The target is a bacterial protein of the PD-(D/E)XK nuclease superfamily, possibly a single domain of it. Its binding site consists of helices and neighbouring loops, where leucines and tyrosines lie among histidines, acidic residues and basic residues.

Target sequence: MPLFNLFDKFHQIVRQLRYRYDSRETLNVHDEYDMQNLLHSLLHLYFDDIRPEEWTPSYAGKSSRMDFLLKDYKIIIEVKKTRKGLTERELGTQLIDDIARYKSHPDCETLLCFTYDPEGLIGNPRGLENDLNRQEENGLNVKVIIRP

The starting binder, a 93-residue miniprotein: SPKLIHKMKARGIVYLVFKDGNNRMLAIVDEDGNIMVIPAEGMSEEEKIKMAKSIIKKIEIKNNVAIFLLSDGSKIKIEFKDGKVTVEEIPPQ

Here is the predicted structure of the unmutated complex.
């Protein structure tokens, strides 16, 4: 599966970029914006139709934007990057909120929540993945992926 | 023939994705002309190198300009000028 392999290798790619340009921090992944830009470009290696998509729940009236929609596969990818000052509890809450938000999305069968933790701020990343990963009878598969 | 299917500029970096048939690769270029090329996964290292050379024949860097010569004779010209970046697709001669 090229998408999961990409998530597995994402940190290696970031380190290779940083090594080539470490005197110029323009290629460092500092925040979610940097992560989104790099990941967006990497996704074009494997997929044709990648959208930052606005979605408005029927009753809310406000738009909700997702990071990436792979429409042909009905996959939504939400990305997060850990930072100093973001507690593991706060991250878990954000992930739960994302999962709840996408349960009502009409075209989403799979939600991939990719969290990039280059500094190892999550004490038990496999445990957090296991707590949040689930499949629902009403159609939303959730996969939380924390790397490294 | 190779096509540029994605281009993005962010924080002084240009991201370019090239496609030729089922083969794809990402080129990342900075203002100093440093370049990294990342072929799509799912093949051996030898196959990745062969695929990359089948899409991009040559990369020339002079001052503030990078030129990618593609296998069909077309070119991608990247110019970093006054804090701005332009990307121009030049058809074969």
């Amino acid at each position: 599966m090229p998408l999961f392999n990409l998530f597995d290798k994402f940190h290696q790619i970031v380190r290779q970029l940083r090594y080539r340009y470490d005197s110029r921090e323009t290629l460092n992944v500092h925040d979610e914006y940097d992560m989104q830009n790099l990941l967006h470009s990497l996704l074009h290696l494997y997929f044709d139709d990648i959208r930052p998509e606005e979605w408005t729940p029927s009753y809310a009236g406000k738009s909700s934007r997702m990071d990436f929609l792979l429409k042909d596969y009905k996959i939504i990818i939400e990305v997060k990057k850990t930072r100093k000052g973001l507690t593991e509890r706060e991250l878990g809450t954000q992930l739960i909120d994302d999962i709840a938000r996408y349960k009502s999305h009409p075209d989403c069968e799979t939600l991939l929540c990719f969290t990039y933790d280059p500094e190892g701020l999550i004490g038990n990343p496999r445990g957090l993945e296991n707590d949040l990963n689930r499949q629902e009878e009403n159609g939303l598969n959730v996969k939380v992926i924390i790397r490294p | 023939s190779p096509k540029l299917i994605h281009k993005m500029k962010a924080r002084g970096i240009v991201y370019l994705v090239f496609k030729d048939g089922n083969n794809r690769m990402l080129a990342i270029v900075d203002e100093d002309g440093n370049i990294m090329v990342i072929p799509a996964e799912g093949m051996s290292e030898e196959e990745k190198i062969k695929m990359a050379k089948s899409i991009i024949k040559k990369i020339e860097i002079k001052n503030n300009v990078a030129i990618f010569l593609l296998s069909d004779g077309s070119k991608i010209k990247i110019e970093f000028k006054d804090g701005k970046v332009t990307v121009e697709e030049i058809p074969p001669q």

The binder meets the site with three strands and several loops. Each design is compared with the baseline, meaning the best design up to that point. All structures and binding effects described here are computed estimates, and only experiments could confirm them.

## Design 1: positions 24 and 34

The pair p.Arg24Tyr + p.Asn34Ile is predicted to diminish binding sharply. In the baseline, binder Arg24, on the third strand, forms a salt bridge with target Asp48 and hydrogen bonds to the backbone of target His44 and Phe47. Binder Asn34, in a loop, makes a backbone hydrogen bond to target Tyr21. The variant cannot be placed reliably on the target, and the effects of its two substitutions cannot be separated.

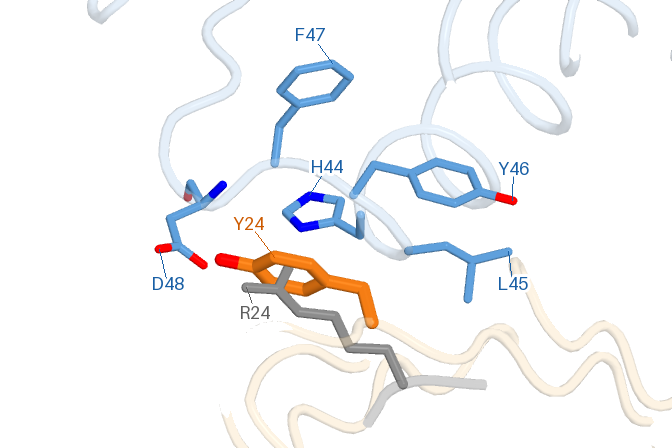
The p.Arg24Tyr substitution is overlaid on the baseline pose, with the old side chain gray, the new one orange and target His44 through Asp48 blue. The close-ups each come from a single predicted structure, whose polar contacts are dashed; the discussion ignores those that don't recur across predictions.

## Design 2: position 6

With p.His6Asn, predicted binding is weaker. Binder His6, on the first strand, rests against target His40, Ser41 and His44 and hydrogen bonds to the latter two. Asparagine can also form hydrogen bonds, yet no dependable complex emerges, suggesting that the ring's packing surface matters.

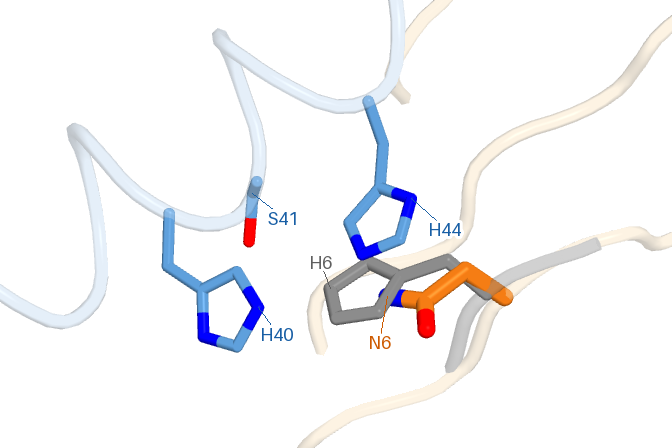
The p.His6Asn substitution appears beside target His40, Ser41 and His44.

## Design 3: positions 13 and 24

The design carrying p.Ile13Pro + p.Arg24Ala ranks worse. Binder Ala24 still touches target Leu45 but cannot supply arginine's salt bridge or hydrogen bonds. On the second strand, binder Pro13 keeps the contact with target Leu27 and loses Thr26, while elsewhere binder Ala40 leaves target Tyr46. Proline often disrupts strands, so either substitution could contribute.

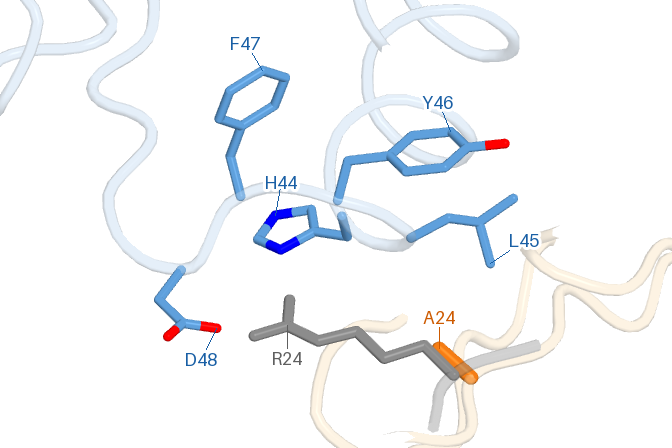
The p.Arg24Ala substitution is shown with target His44 through Asp48.

## Design 4: position 24

On its own, p.Arg24Leu is predicted to be severely damaging. The binder no longer has a well-defined position on the target. Leucine could in principle pack against target Leu45, but it offers nothing to Asp48 or the nearby backbone, so arginine's polar contacts probably help anchor the complex.

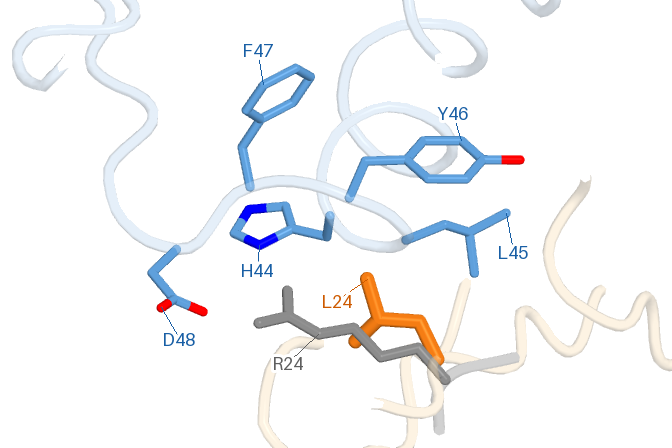
The p.Arg24Leu substitution is overlaid on the baseline pose near target His44 through Asp48.

## Design 5: position 11

The modelled interaction gets much weaker with p.Arg11Phe. Binder Arg11 reaches from a loop to form salt bridges with target Asp31 and Asp34. The variant yields no trustworthy arrangement, plausibly because a neutral ring cannot complement this acidic pair.

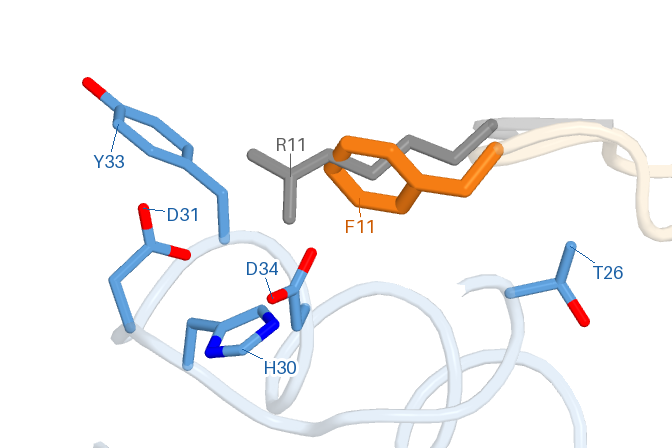
The p.Arg11Phe substitution is drawn with target residues including Asp31, Tyr33 and Asp34.

## Design 6: position 34

The substitution p.Asn34Asp is predicted to be tolerated, ranking about level with the baseline. Binder Asp34 stays against target Tyr21 but exchanges the backbone hydrogen bond for a salt bridge with the target's Arg24. Other contacts disappear, including the salt bridge from binder Glu41 to target Lys9. Gains and losses may cancel, and the starting design remains the baseline.

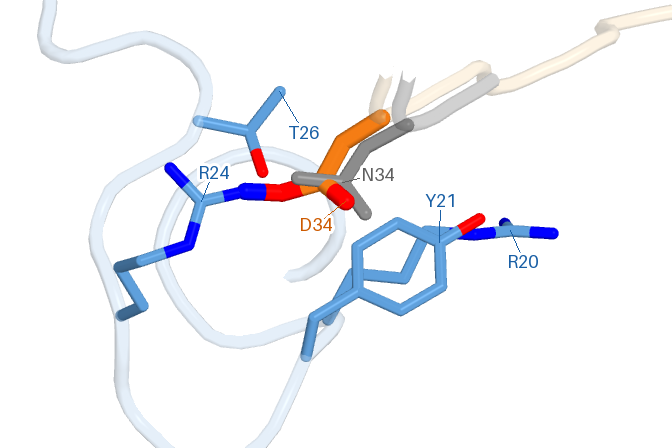
The p.Asn34Asp substitution appears with target Arg20, Tyr21, Arg24 and Thr26.

## Design 7: positions 6 and 41

Together, p.His6Phe + p.Glu41Leu are predicted to boost binding. Binder Phe6 retains the packing against target His40, Ser41 and His44 without histidine's hydrogen bonds. Binder Leu41, in a loop, gives up the salt bridge to target Lys9, but still touches Lys9 and Tyr46, keeps its backbone hydrogen bond to Tyr46, and now reaches target Leu6. Added nonpolar contact may outweigh the polar losses, though neither substitution can be credited alone. Both enter the baseline.

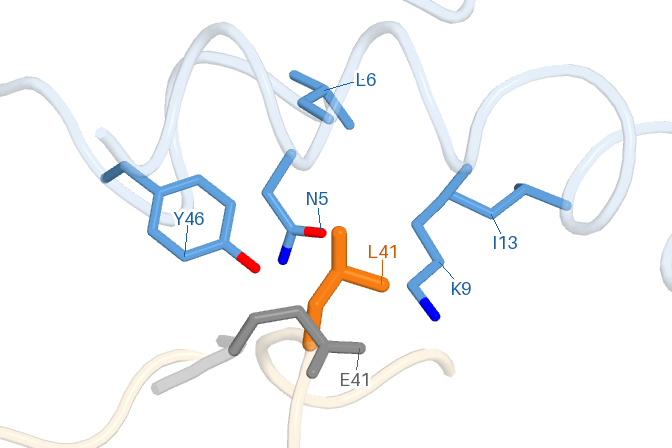
The p.Glu41Leu substitution is shown among target Asn5, Leu6, Lys9, Ile13 and Tyr46.

## Design 8: position 40

Predicted binding is much stronger with p.Ala40Pro, which is carried forward. This binder loop residue lies against target Tyr46 both before and after, while binder Leu41 loses its packing with that tyrosine. The contacts do not explain the gain. Proline restricts backbone rotation and may hold the loop in a shape suited to the target.

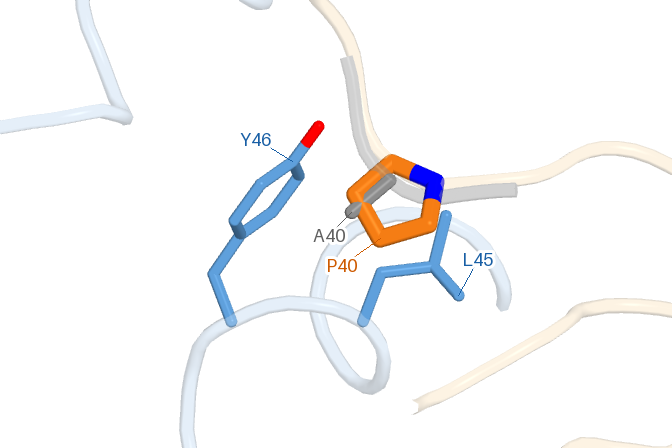
The p.Ala40Pro substitution sits beside target Leu45 and Tyr46.

## Design 9: position 36

The substitution p.Met36Pro is predicted to be advantageous and joins the baseline. Binder Met36, in a loop, touches target Leu17 and Arg20, whereas proline touches Leu17 and Thr26. Binder Ile13 also loses contact with target Leu27. With no obvious expansion of the interface, a stiffer or better-fitting loop is a plausible explanation.

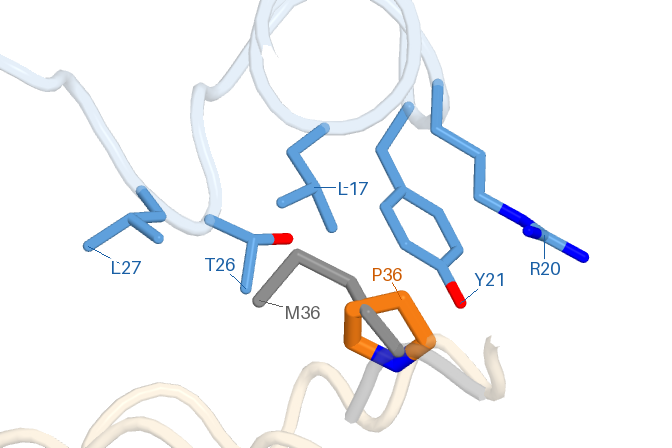
The p.Met36Pro substitution is drawn with target Leu17, Arg20, Tyr21, Thr26 and Leu27.

## Design 10: positions 11 and 24

Combining p.Arg11Ser + p.Arg24Lys makes the modelled interaction weaker. Binder Ser11 makes no lasting contact, forfeiting the salt bridges to target Asp31 and Asp34. Binder Lys24 preserves the salt bridge to target Asp48 and the hydrogen bond to the His44 backbone, but loses the one to Phe47. Lysine thus reproduces only part of arginine's bonding, although the cost could arise at either position.

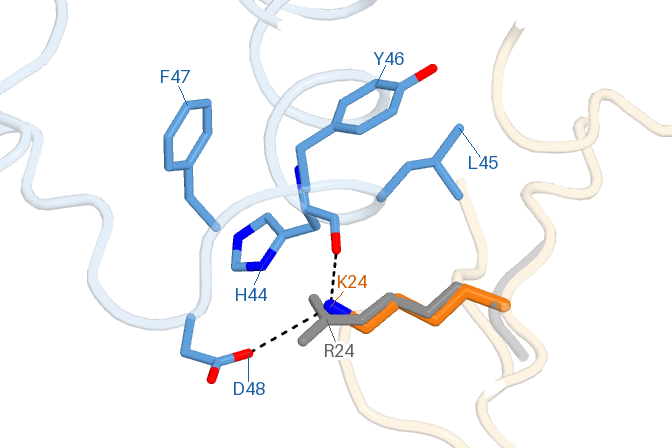
The p.Arg24Lys substitution appears alongside target His44 through Asp48.

## Design 11: position 6

With p.Phe6Glu, the design ranks far worse. The ring that lies against target His40, Ser41 and His44 is gone, and the binder's placement becomes uncertain. As with asparagine, a polar side chain seems a poor replacement for a flat packing surface, and partly burying a charge may add a penalty.

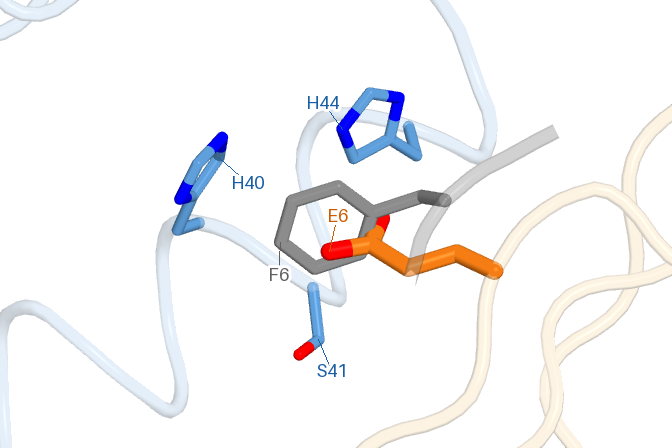
The p.Phe6Glu substitution is shown with target His40, Ser41 and His44.

## Design 12: position 11

The substitution p.Arg11Ile is predicted to diminish binding greatly. Binder Arg11 pairs with target Asp31 and Asp34 and leans on Tyr33, whereas the isoleucine variant has no reliable binding geometry. Aromatic and branched hydrophobic replacements fare alike, which points to a need for arginine's charge and reach.

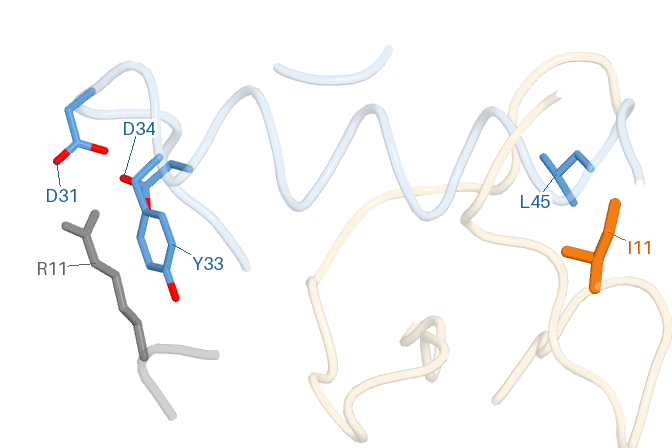
The p.Arg11Ile substitution is overlaid on the baseline pose with target Asp31, Tyr33, Asp34 and Leu45.

## Design 13: position 40

The reversion p.Pro40Ala leaves predicted binding weaker. Alanine still touches target Tyr46, and binder Leu41 regains its packing there, while binder Leu26 loses contact with target Leu45. Proline is therefore preferred in two sequence backgrounds, consistent with an effect on loop shape.

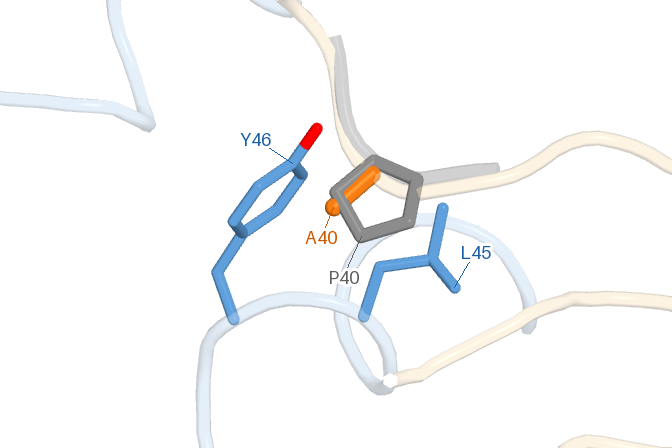
The p.Pro40Ala substitution is drawn beside target Leu45 and Tyr46.

## Design 14: positions 6 and 32

Predicted binding is essentially unchanged by p.Phe6Tyr + p.Asp32Glu, and neither is carried forward. Binder Tyr6 keeps the ring contacts and adds a hydrogen bond to target His40. In a binder loop, Glu32 maintains the salt bridge to the target's Arg24, and elsewhere binder Ala10 meets target Tyr33. Both substitutions conserve the existing chemistry, and the extra contacts bring no evident net benefit.

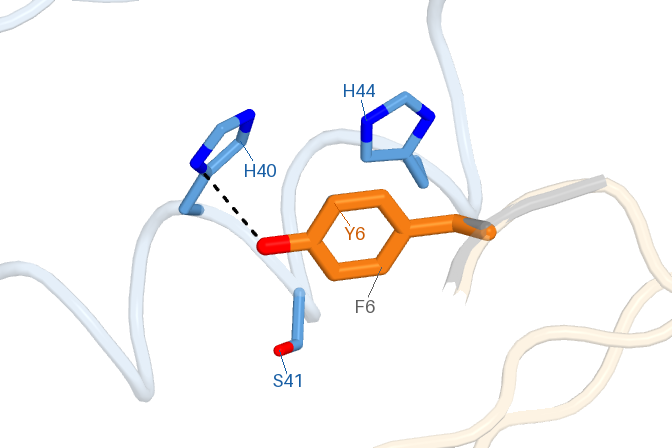
The p.Phe6Tyr substitution appears with target His40, Ser41 and His44.

## Design 15: positions 41 and 48

The pair p.Leu41Phe + p.Lys48Asp is predicted to be damaging. Binder Phe41 keeps its backbone hydrogen bond and gains packing with target Ile13 and Tyr46, but loses Asn5. On the binder's first helix, Asp48 removes a positive charge near target Arg20 yet forms no persistent contact. These changes look mostly favourable and do not explain the result, nor can either substitution be singled out.

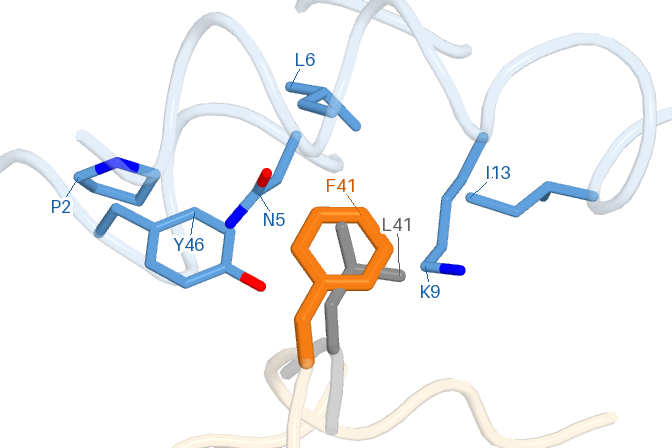
The p.Leu41Phe substitution is shown among target Pro2, Asn5, Leu6, Lys9, Ile13 and Tyr46.

## What the predictions favour

The best design overall is design 9, which carries p.His6Phe + p.Met36Pro + p.Ala40Pro + p.Glu41Leu. It ranks far better than the start, and its interface is modelled with confidence.

Its sequence: SPKLIFKMKARGIVYLVFKDGNNRMLAIVDEDGNIPVIPPLGMSEEEKIKMAKSIIKKIEIKNNVAIFLLSDGSKIKIEFKDGKVTVEEIPPQ

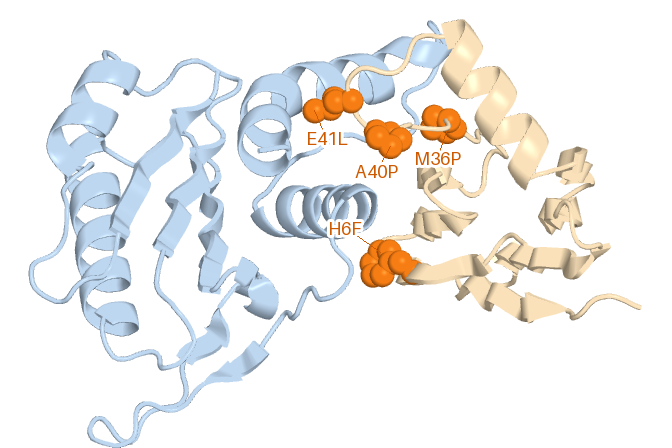
The final complex shows the target in pale blue and the binder in pale orange, with side chains that differ from the start as orange spheres.

The predictions favour a packed strand surface held by charged anchors. Binder position 11 is best served by arginine facing target Asp31 and Asp34, and position 24 by arginine engaging target Asp48 and the nearby backbone. Binder position 6 suits an aromatic ring, phenylalanine or apparently tyrosine, against target His40, Ser41 and His44. Binder Met8, Tyr15, Val17, Leu26 and Ile28 supply further packing, although their preferences are untested.

In the binder's loops, the predictions favour proline at position 36 and especially at 40. Leucine at 41 fits beside target Leu6 and Lys9, though its benefit is seen only together with binder Phe6. The choices to avoid are hydrophobic replacements for either anchoring arginine, polar side chains without a ring at position 6, and a return to alanine at position 40.